Minibinder variants against an Acidobacteriaceae anti-sigma B factor antagonist

The target is an anti-sigma B factor antagonist from Acidobacteriaceae, or possibly one domain of it.

Target sequence: MPETAAASPMLTTETKHYRNDVVLVICHGRLVAGSEGILYTTVHGFIPTKKRIILDLADLQHTDSLGLGTLTRLYVSAKSAGCSLELMHLSKQIRHLLGLTNLFNVFTIIAESGVKFI

The site is mostly helical and has two parts. One runs from D64 to S80, with nonpolar L68 and V76 set among small residues such as S65, G69, T72 and S77. The other runs from H96 to V106 and mixes L97, L100 and L103 with polar T101 and the loop residue N102.

The binder is a 79-residue minibinder with three helices.

Starting sequence: NKPLNKKEKEILREIVEKLKKNIKRFKKDIKEYEEGKNKSEEDKEFKKLVKEVFESGGWDKLLELFEELIREADEAENQ

A model of the two together, with the target as the first chain:
Amino acid sequence: MPETAAASPMLTTETKHYRNDVVLVICHGRLVAGSEGILYTTVHGFIPTKKRIILDLADLQHTDSLGLGTLTRLYVSAKSAGCSLELMHLSKQIRHLLGLTNLFNVFTIIAESGVKFI
Amino acid sequence: NKPLNKKEKEILREIVEKLKKNIKRFKKDIKEYEEGKNKSEEDKEFKKLVKEVFESGGWDKLLELFEELIREADEAENQ
């Protein structure tokens, strides 16, 4: 077990399925080097089978450039497949990173009202 | 992780172009901050923030990642 050499994944996800091919992925922890693959594998697995993939980032306390790269890579794949990748509950840090990189207009960011008719 | 398909590659290229311009501008802002070439106190504080974010995030690494993905997709198309 090459256990402690890699820090434990500091990201966990919970997945909730809704009608009309909608999935909500609730993220907990940190989206950084060493954990970004967890999010990538989970979300990419829903592309292209779902119509909407919603990432709830309320409990995502920290991310870095690799995490942002992972979100961007997932956006690219979803858009290519006609799947809507949507973000909600961006933390101050994520909003800051998107603002400074001028990537706010790349992502679809929704309020909770965008989810209520699932 | 499979190479990007043609549509994905096109989407990422546009994002990379925007990112390249922003990184170049940020590097210029950081240089101006360090050299004391600031137009106002607000300009100075903005550039300080840019420097802090740039040094924390490795924006060059993000660009390198995206360019590698495009290069791998280009190579796959030649197969």

Binder helix 1 stretches from target S80 across to L100, helix 2 lies against H96 and L100, and helix 3 meets the S65 to R73 region while also reaching L97 and T101. All structures and outcomes here are computed, and none is measured. Each round mutates the running best, which at first is the starting design.

Round 1. With N1S and F66L, the design scores about level with the start, and neither mutation is kept. N1, at the binder's tip, only grazes target Y40 and R73, and serine finds no lasting partner. On helix 3, the smaller L66 retains the contact with target T72 but gives up G69. The aromatic ring appears dispensable in this pairing.

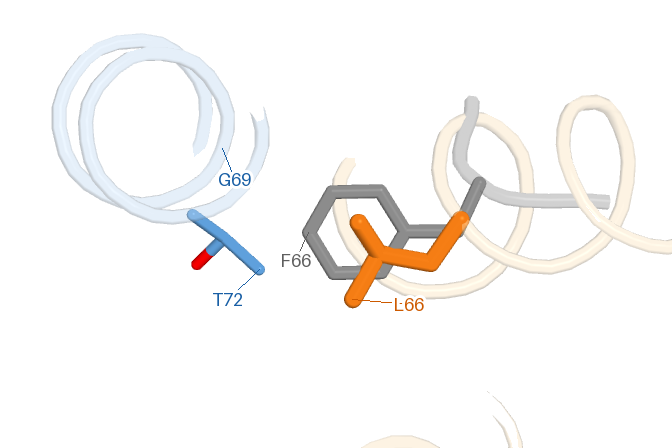
F66L beside target G69 and T72, with the old side chain in gray, the new one in orange and target residues in blue. Each close-up shows one of several predicted models, with close polar atoms joined by dashes; the discussion ignores those that don't recur across predictions.

Round 2. E8K scores below the start and is dropped. On binder helix 1, E8 lies against target V76, S77 and S80 and hydrogen bonds to S77. Lysine reverses the charge and cannot accept a hydrogen bond from the serine hydroxyl. That may explain the result, though the variant has no reliable pose in which to check it.

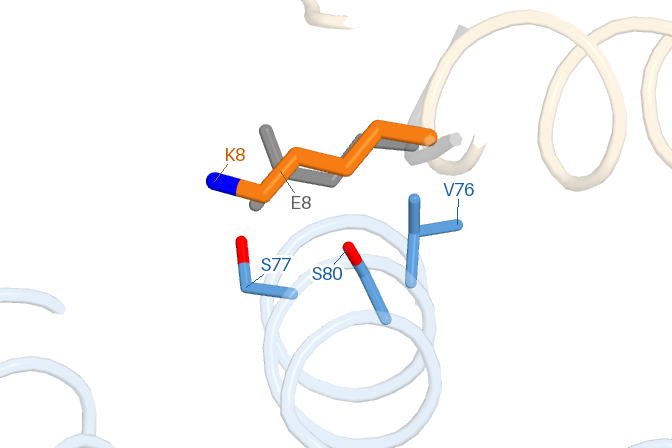
E8K beside target V76, S77 and S80.

Round 3. Together, I11D and G57T are expected to hurt, so the start remains the running best. I11 on helix 1 nestles among target V76, K79 and S80, whereas the binder's loop residue G57 makes no persistent contact. The variant's placement is uncertain. Aspartate may be costly to bury against valine, or threonine may strain the loop, and the pair does not separate these possibilities.

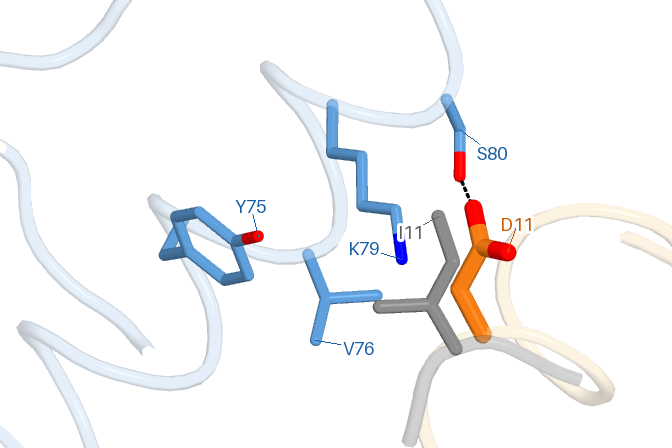
I11D with target Y75, V76, K79 and S80.

Round 4. N22G with L62M is far more likely to bind, by the model, and becomes the running best. On helix 1, N22 hydrogen bonds to the backbone of target T101, while glycine merely brushes L100 and N102. On helix 3, position 62 shifts its packing from target S65 to G69. Binder K18 also gains a backbone hydrogen bond to target N102 and contact with V106. Flexible methionine may fill the space over G69, which has no side chain, and glycine may let helix 1 settle differently. Neither mutation can be credited alone.

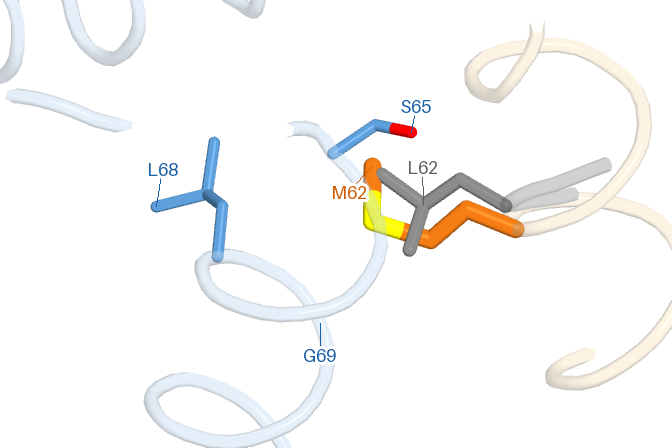
L62M near target S65, L68 and G69.

Round 5. The combination of E8M and I11A scores far below the running best and is discarded. Both original residues touch target V76 and S80. Methionine lacks the carboxylate that pairs with S77, and alanine removes most of the isoleucine's bulk. No dependable pose emerges, plausibly because two neighboring supports on helix 1 go at once.

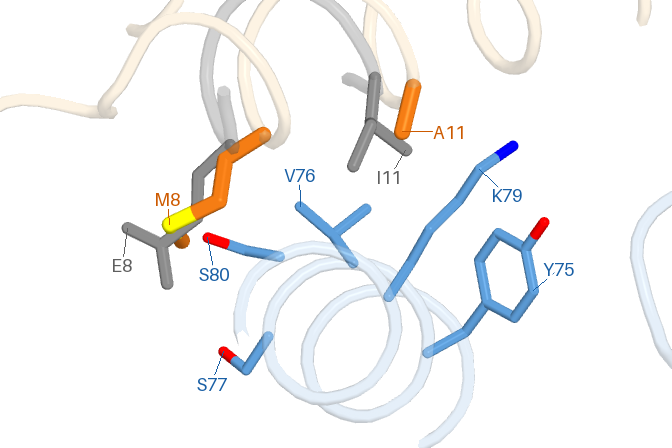
E8M and I11A with target Y75, V76, S77, K79 and S80.

Round 6. V53P is about as likely to bind as the running best, by the model, and is not adopted. On helix 2, valine touches target L100 and proline does not, and binder L49 loses L100 as well. In exchange, L49 forms a backbone hydrogen bond to target H96, while binder L19 and W59 reach target L103 and S65 respectively. Proline usually disturbs a helix, but here the gains may offset the losses.

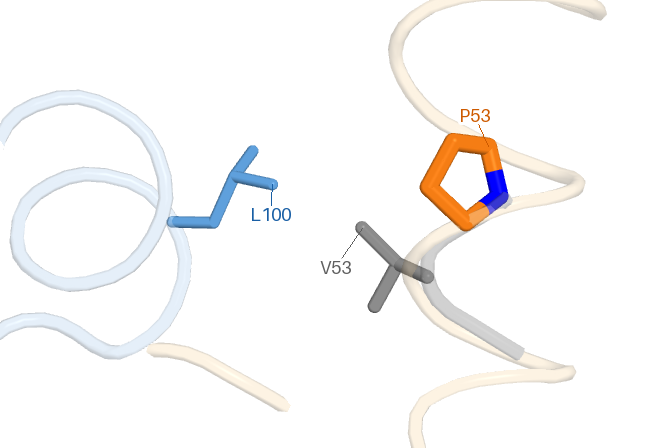
V53P next to target L100.

Round 7. Pairing E8N with W59Y is expected to hurt greatly, and the running best stands. Asparagine is shorter than the glutamate that reaches target S77, and it is uncharged. On helix 3, tyrosine offers a smaller ring than the tryptophan resting on target T101. The variant cannot be placed with confidence, and either change could be responsible.

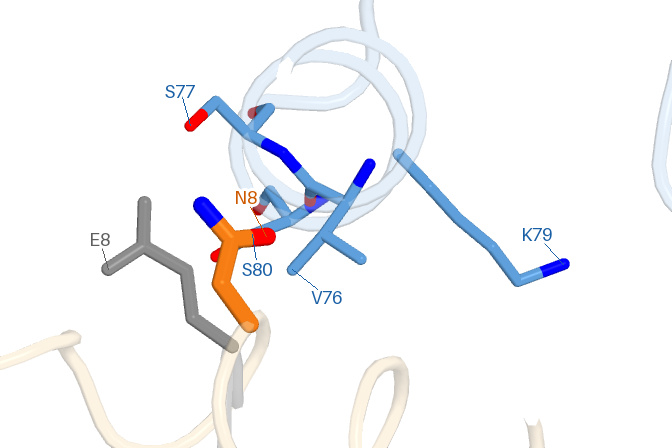
E8N with target V76, S77, K79 and S80, the variant laid onto the earlier design's pose.

Round 8. With E8F and K18R, the design scores far below the running best and is set aside. F8 still covers target V76, S77 and S80 but lacks the hydrogen bond to S77. R18 keeps lysine's contacts with target N102 and V106 and adds packing against N102 and L103. Elsewhere, binder I15 trades target Y75 for L103, and binder G58 loses its backbone hydrogen bond to target S65. The added packing apparently does not repay what is lost.

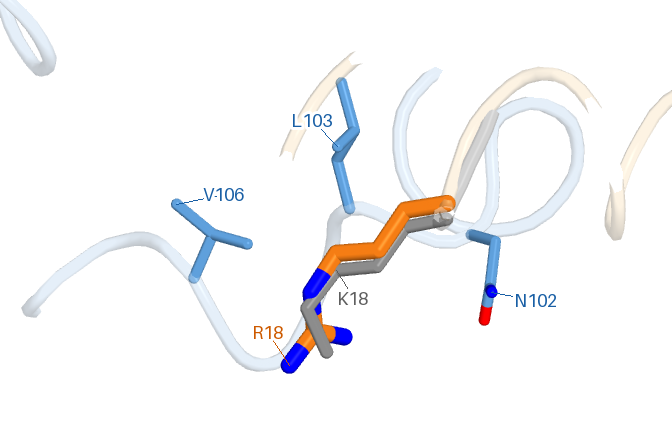
K18R beside target N102, L103 and V106.

Round 9. E8I plus G22L is much less likely to bind, by the model, and neither is carried forward. Isoleucine has no polar group to offer target S77, and leucine adds bulk where glycine skims target L100 and N102. A lost polar contact and crowding are both reasonable guesses, but the pose is too uncertain to confirm either.

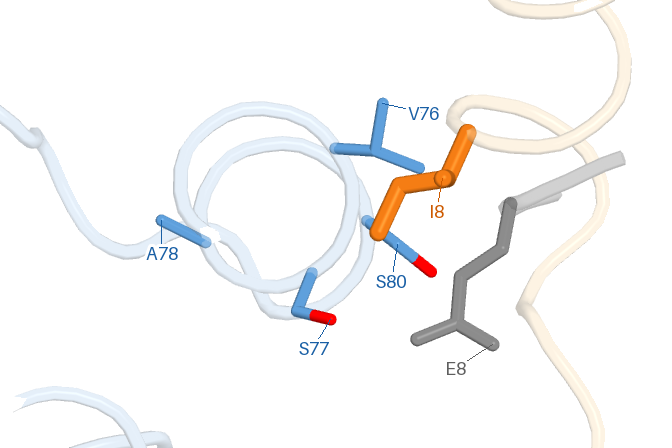
E8I with target V76, S77, A78 and S80, the variant superimposed on the earlier design's pose.

Round 10. I11E and K18H together score far below the running best, which is retained. Glutamate puts a charge where isoleucine meets target V76, and histidine sets a compact ring in place of the long lysine chain touching target V106. The new contacts are unresolved. As in round 3, an acid at binder position 11 accompanies a decline, again alongside a second mutation.

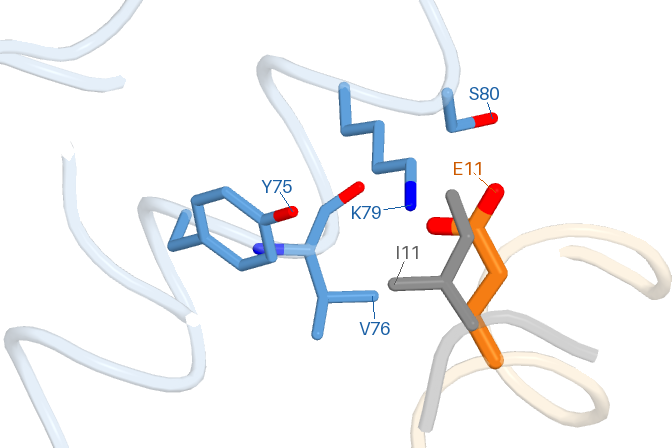
I11E among target Y75, V76, K79 and S80.

Round 11. K18N is expected to hurt and is not kept. Asparagine preserves the backbone hydrogen bond to target N102 and rests against that residue, but no longer reaches V106. Binder F46 picks up target L100. In this background, lysine's longer hydrocarbon stem seems to supply useful packing that a short amide cannot.

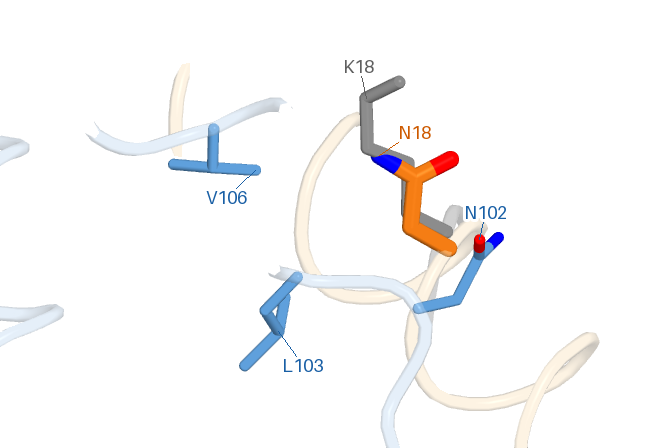
K18N with target N102, L103 and V106.

Round 12. I15W makes the design far less likely to bind, by the model, so isoleucine stays. I15 sits midway along helix 1, against target T72, Y75 and V106. Tryptophan is also hydrophobic, but its rigid double ring is probably too large for this space. With no trustworthy pose for the variant, crowding remains an inference.

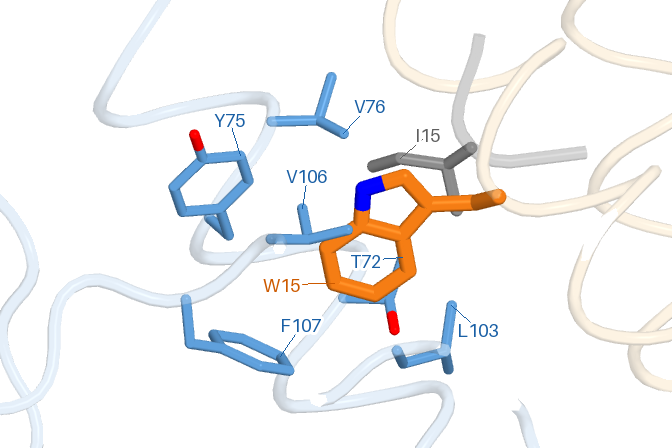
I15W with target T72, Y75, V76, L103, V106 and F107.

Round 13. E8N with L19Y scores far below the running best and is dropped. N8 still touches target V76, but its hydrogen bond goes to S80 instead of S77. Further along helix 1, Y19 keeps leucine's contact with target T101 and adds L103. Binder W59 and M62 gain contacts around target S65, while binder K18 loses target V106 and binder L49 loses target L100. The earlier rounds cast suspicion on E8N, although it is not isolated here.

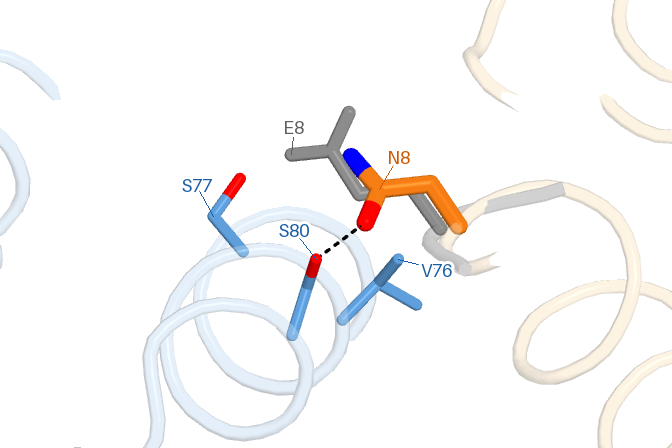
E8N beside target V76, S77 and S80.

Round 14. K7N is expected to make little difference, and the running best is unchanged. K7, near the beginning of helix 1, leans on target S80 and hydrogen bonds to its backbone, whereas asparagine hardly reaches it. This bond at the edge of the site seems to contribute little, perhaps because water can readily replace it.

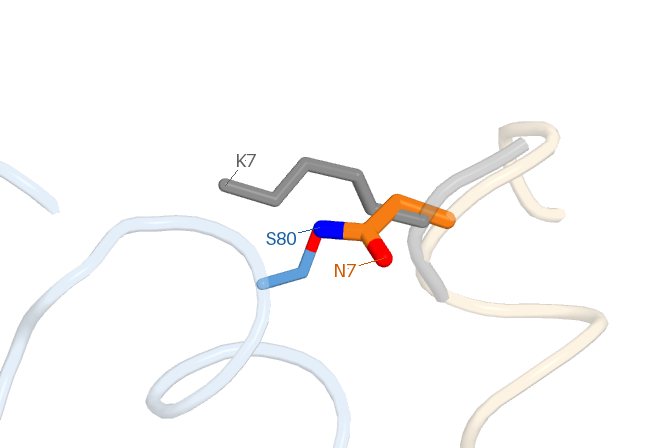
K7N next to target S80.

Round 15. L49Y scores above the running best and takes its place. On helix 2, leucine touches only target L100, while tyrosine spans both L100 and H96. Binder K18, F26 and F46 also gain contacts with target N102, T101 and L100 respectively. The benefit could come from the ring lying against histidine or from this wider adjustment of the interface.

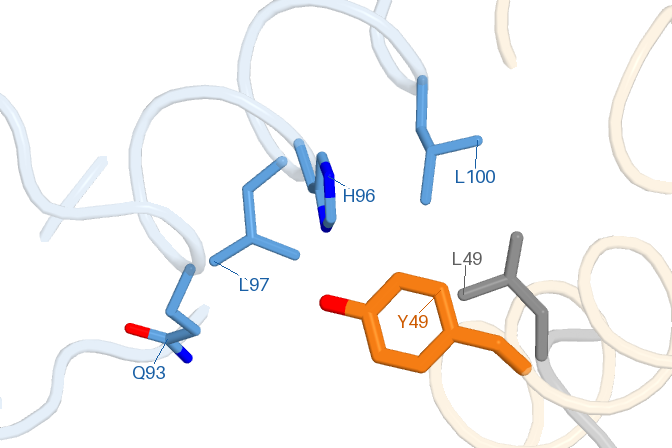
L49Y with target Q93, H96, L97 and L100.

Round 16. L19F and F26M are together expected to help, and both join the running best. F19 extends from target T101 to L103, giving that nonpolar residue an aromatic partner. Two turns along helix 1, M26 holds target L100 but releases T101. Binder K18 stops packing against target N102 and V106, so that packing is not always needed. Moving aromatic bulk from position 26 to 19 may suit the surface better, but the separate effects are unknown.

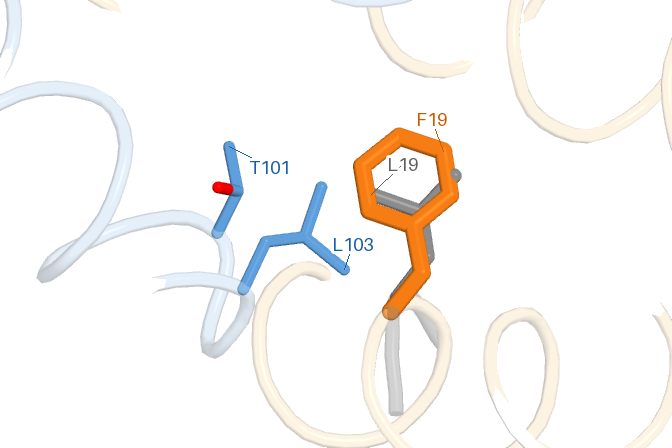
L19F beside target T101 and L103.

Round 17. Y49T scores about the same as the running best, which keeps its tyrosine. By now Y49 hydrogen bonds to target H96 as well as lying against H96 and L100, and threonine makes only glancing contact with H96. The contacts do not explain why so little changes, and the result cautions against treating the ring as essential.

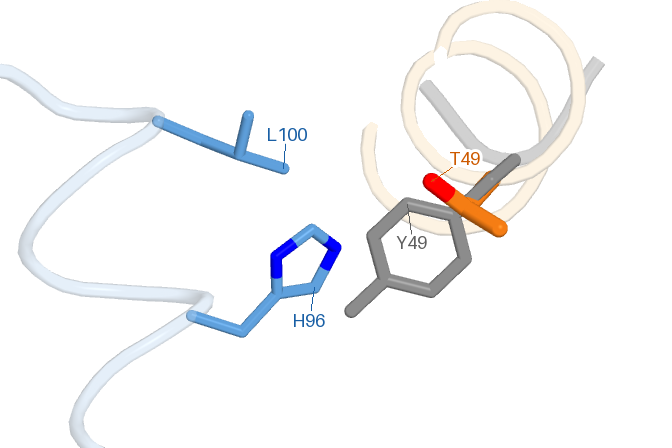
Y49T near target H96 and L100.

The overall best is the round 16 design, carrying L19F, N22G, F26M, L49Y and L62M. It scores far above the start, and its interface is predicted with confidence.

Final sequence: NKPLNKKEKEILREIVEKFKKGIKRMKKDIKEYEEGKNKSEEDKEFKKYVKEVFESGGWDKMLELFEELIREADEAENQ

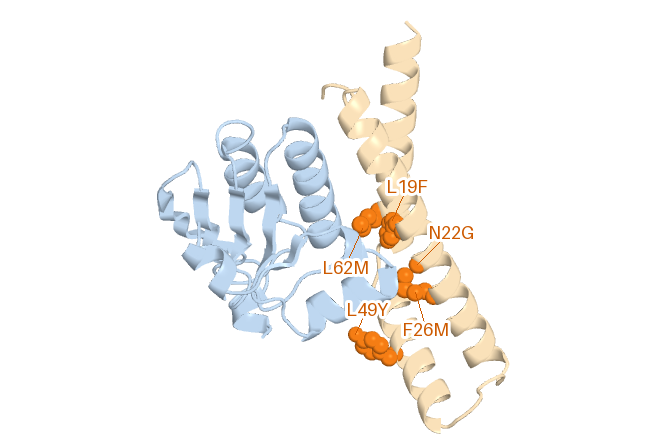
The whole final complex, with the target in pale blue, the binder in pale orange and side chains that differ from the start as orange spheres.

The predictions favor a binder whose helix 1 lies closely over target T72 to S80. They prefer glutamate at binder position 8: every variant replacing it fares worse, although only E8K is tested alone and the S77 hydrogen bond is absent from the final model. They also favor medium-sized nonpolar side chains, here isoleucine, at position 11 against target V76 and at position 15 against target T72, Y75 and V106. Lysine is preferred over asparagine at position 18, beside target N102.

Across the rest of the site, the predictions favor two pairs. One is glycine at binder position 22 with methionine at 62, which covers target S65, L68 and G69. The other is phenylalanine at 19 with methionine at 26, over target L100, T101 and L103. Binder W59 bridges the two parts of the site, though its contribution is never isolated. Tyrosine at 49 scores above leucine, yet threonine later does about as well, and positions 7, 53 and 66 tolerate the substitutions tried. The changes to avoid are replacing E8, putting a very large ring at 15 and, on the evidence of paired mutations, making position 11 acidic or very small.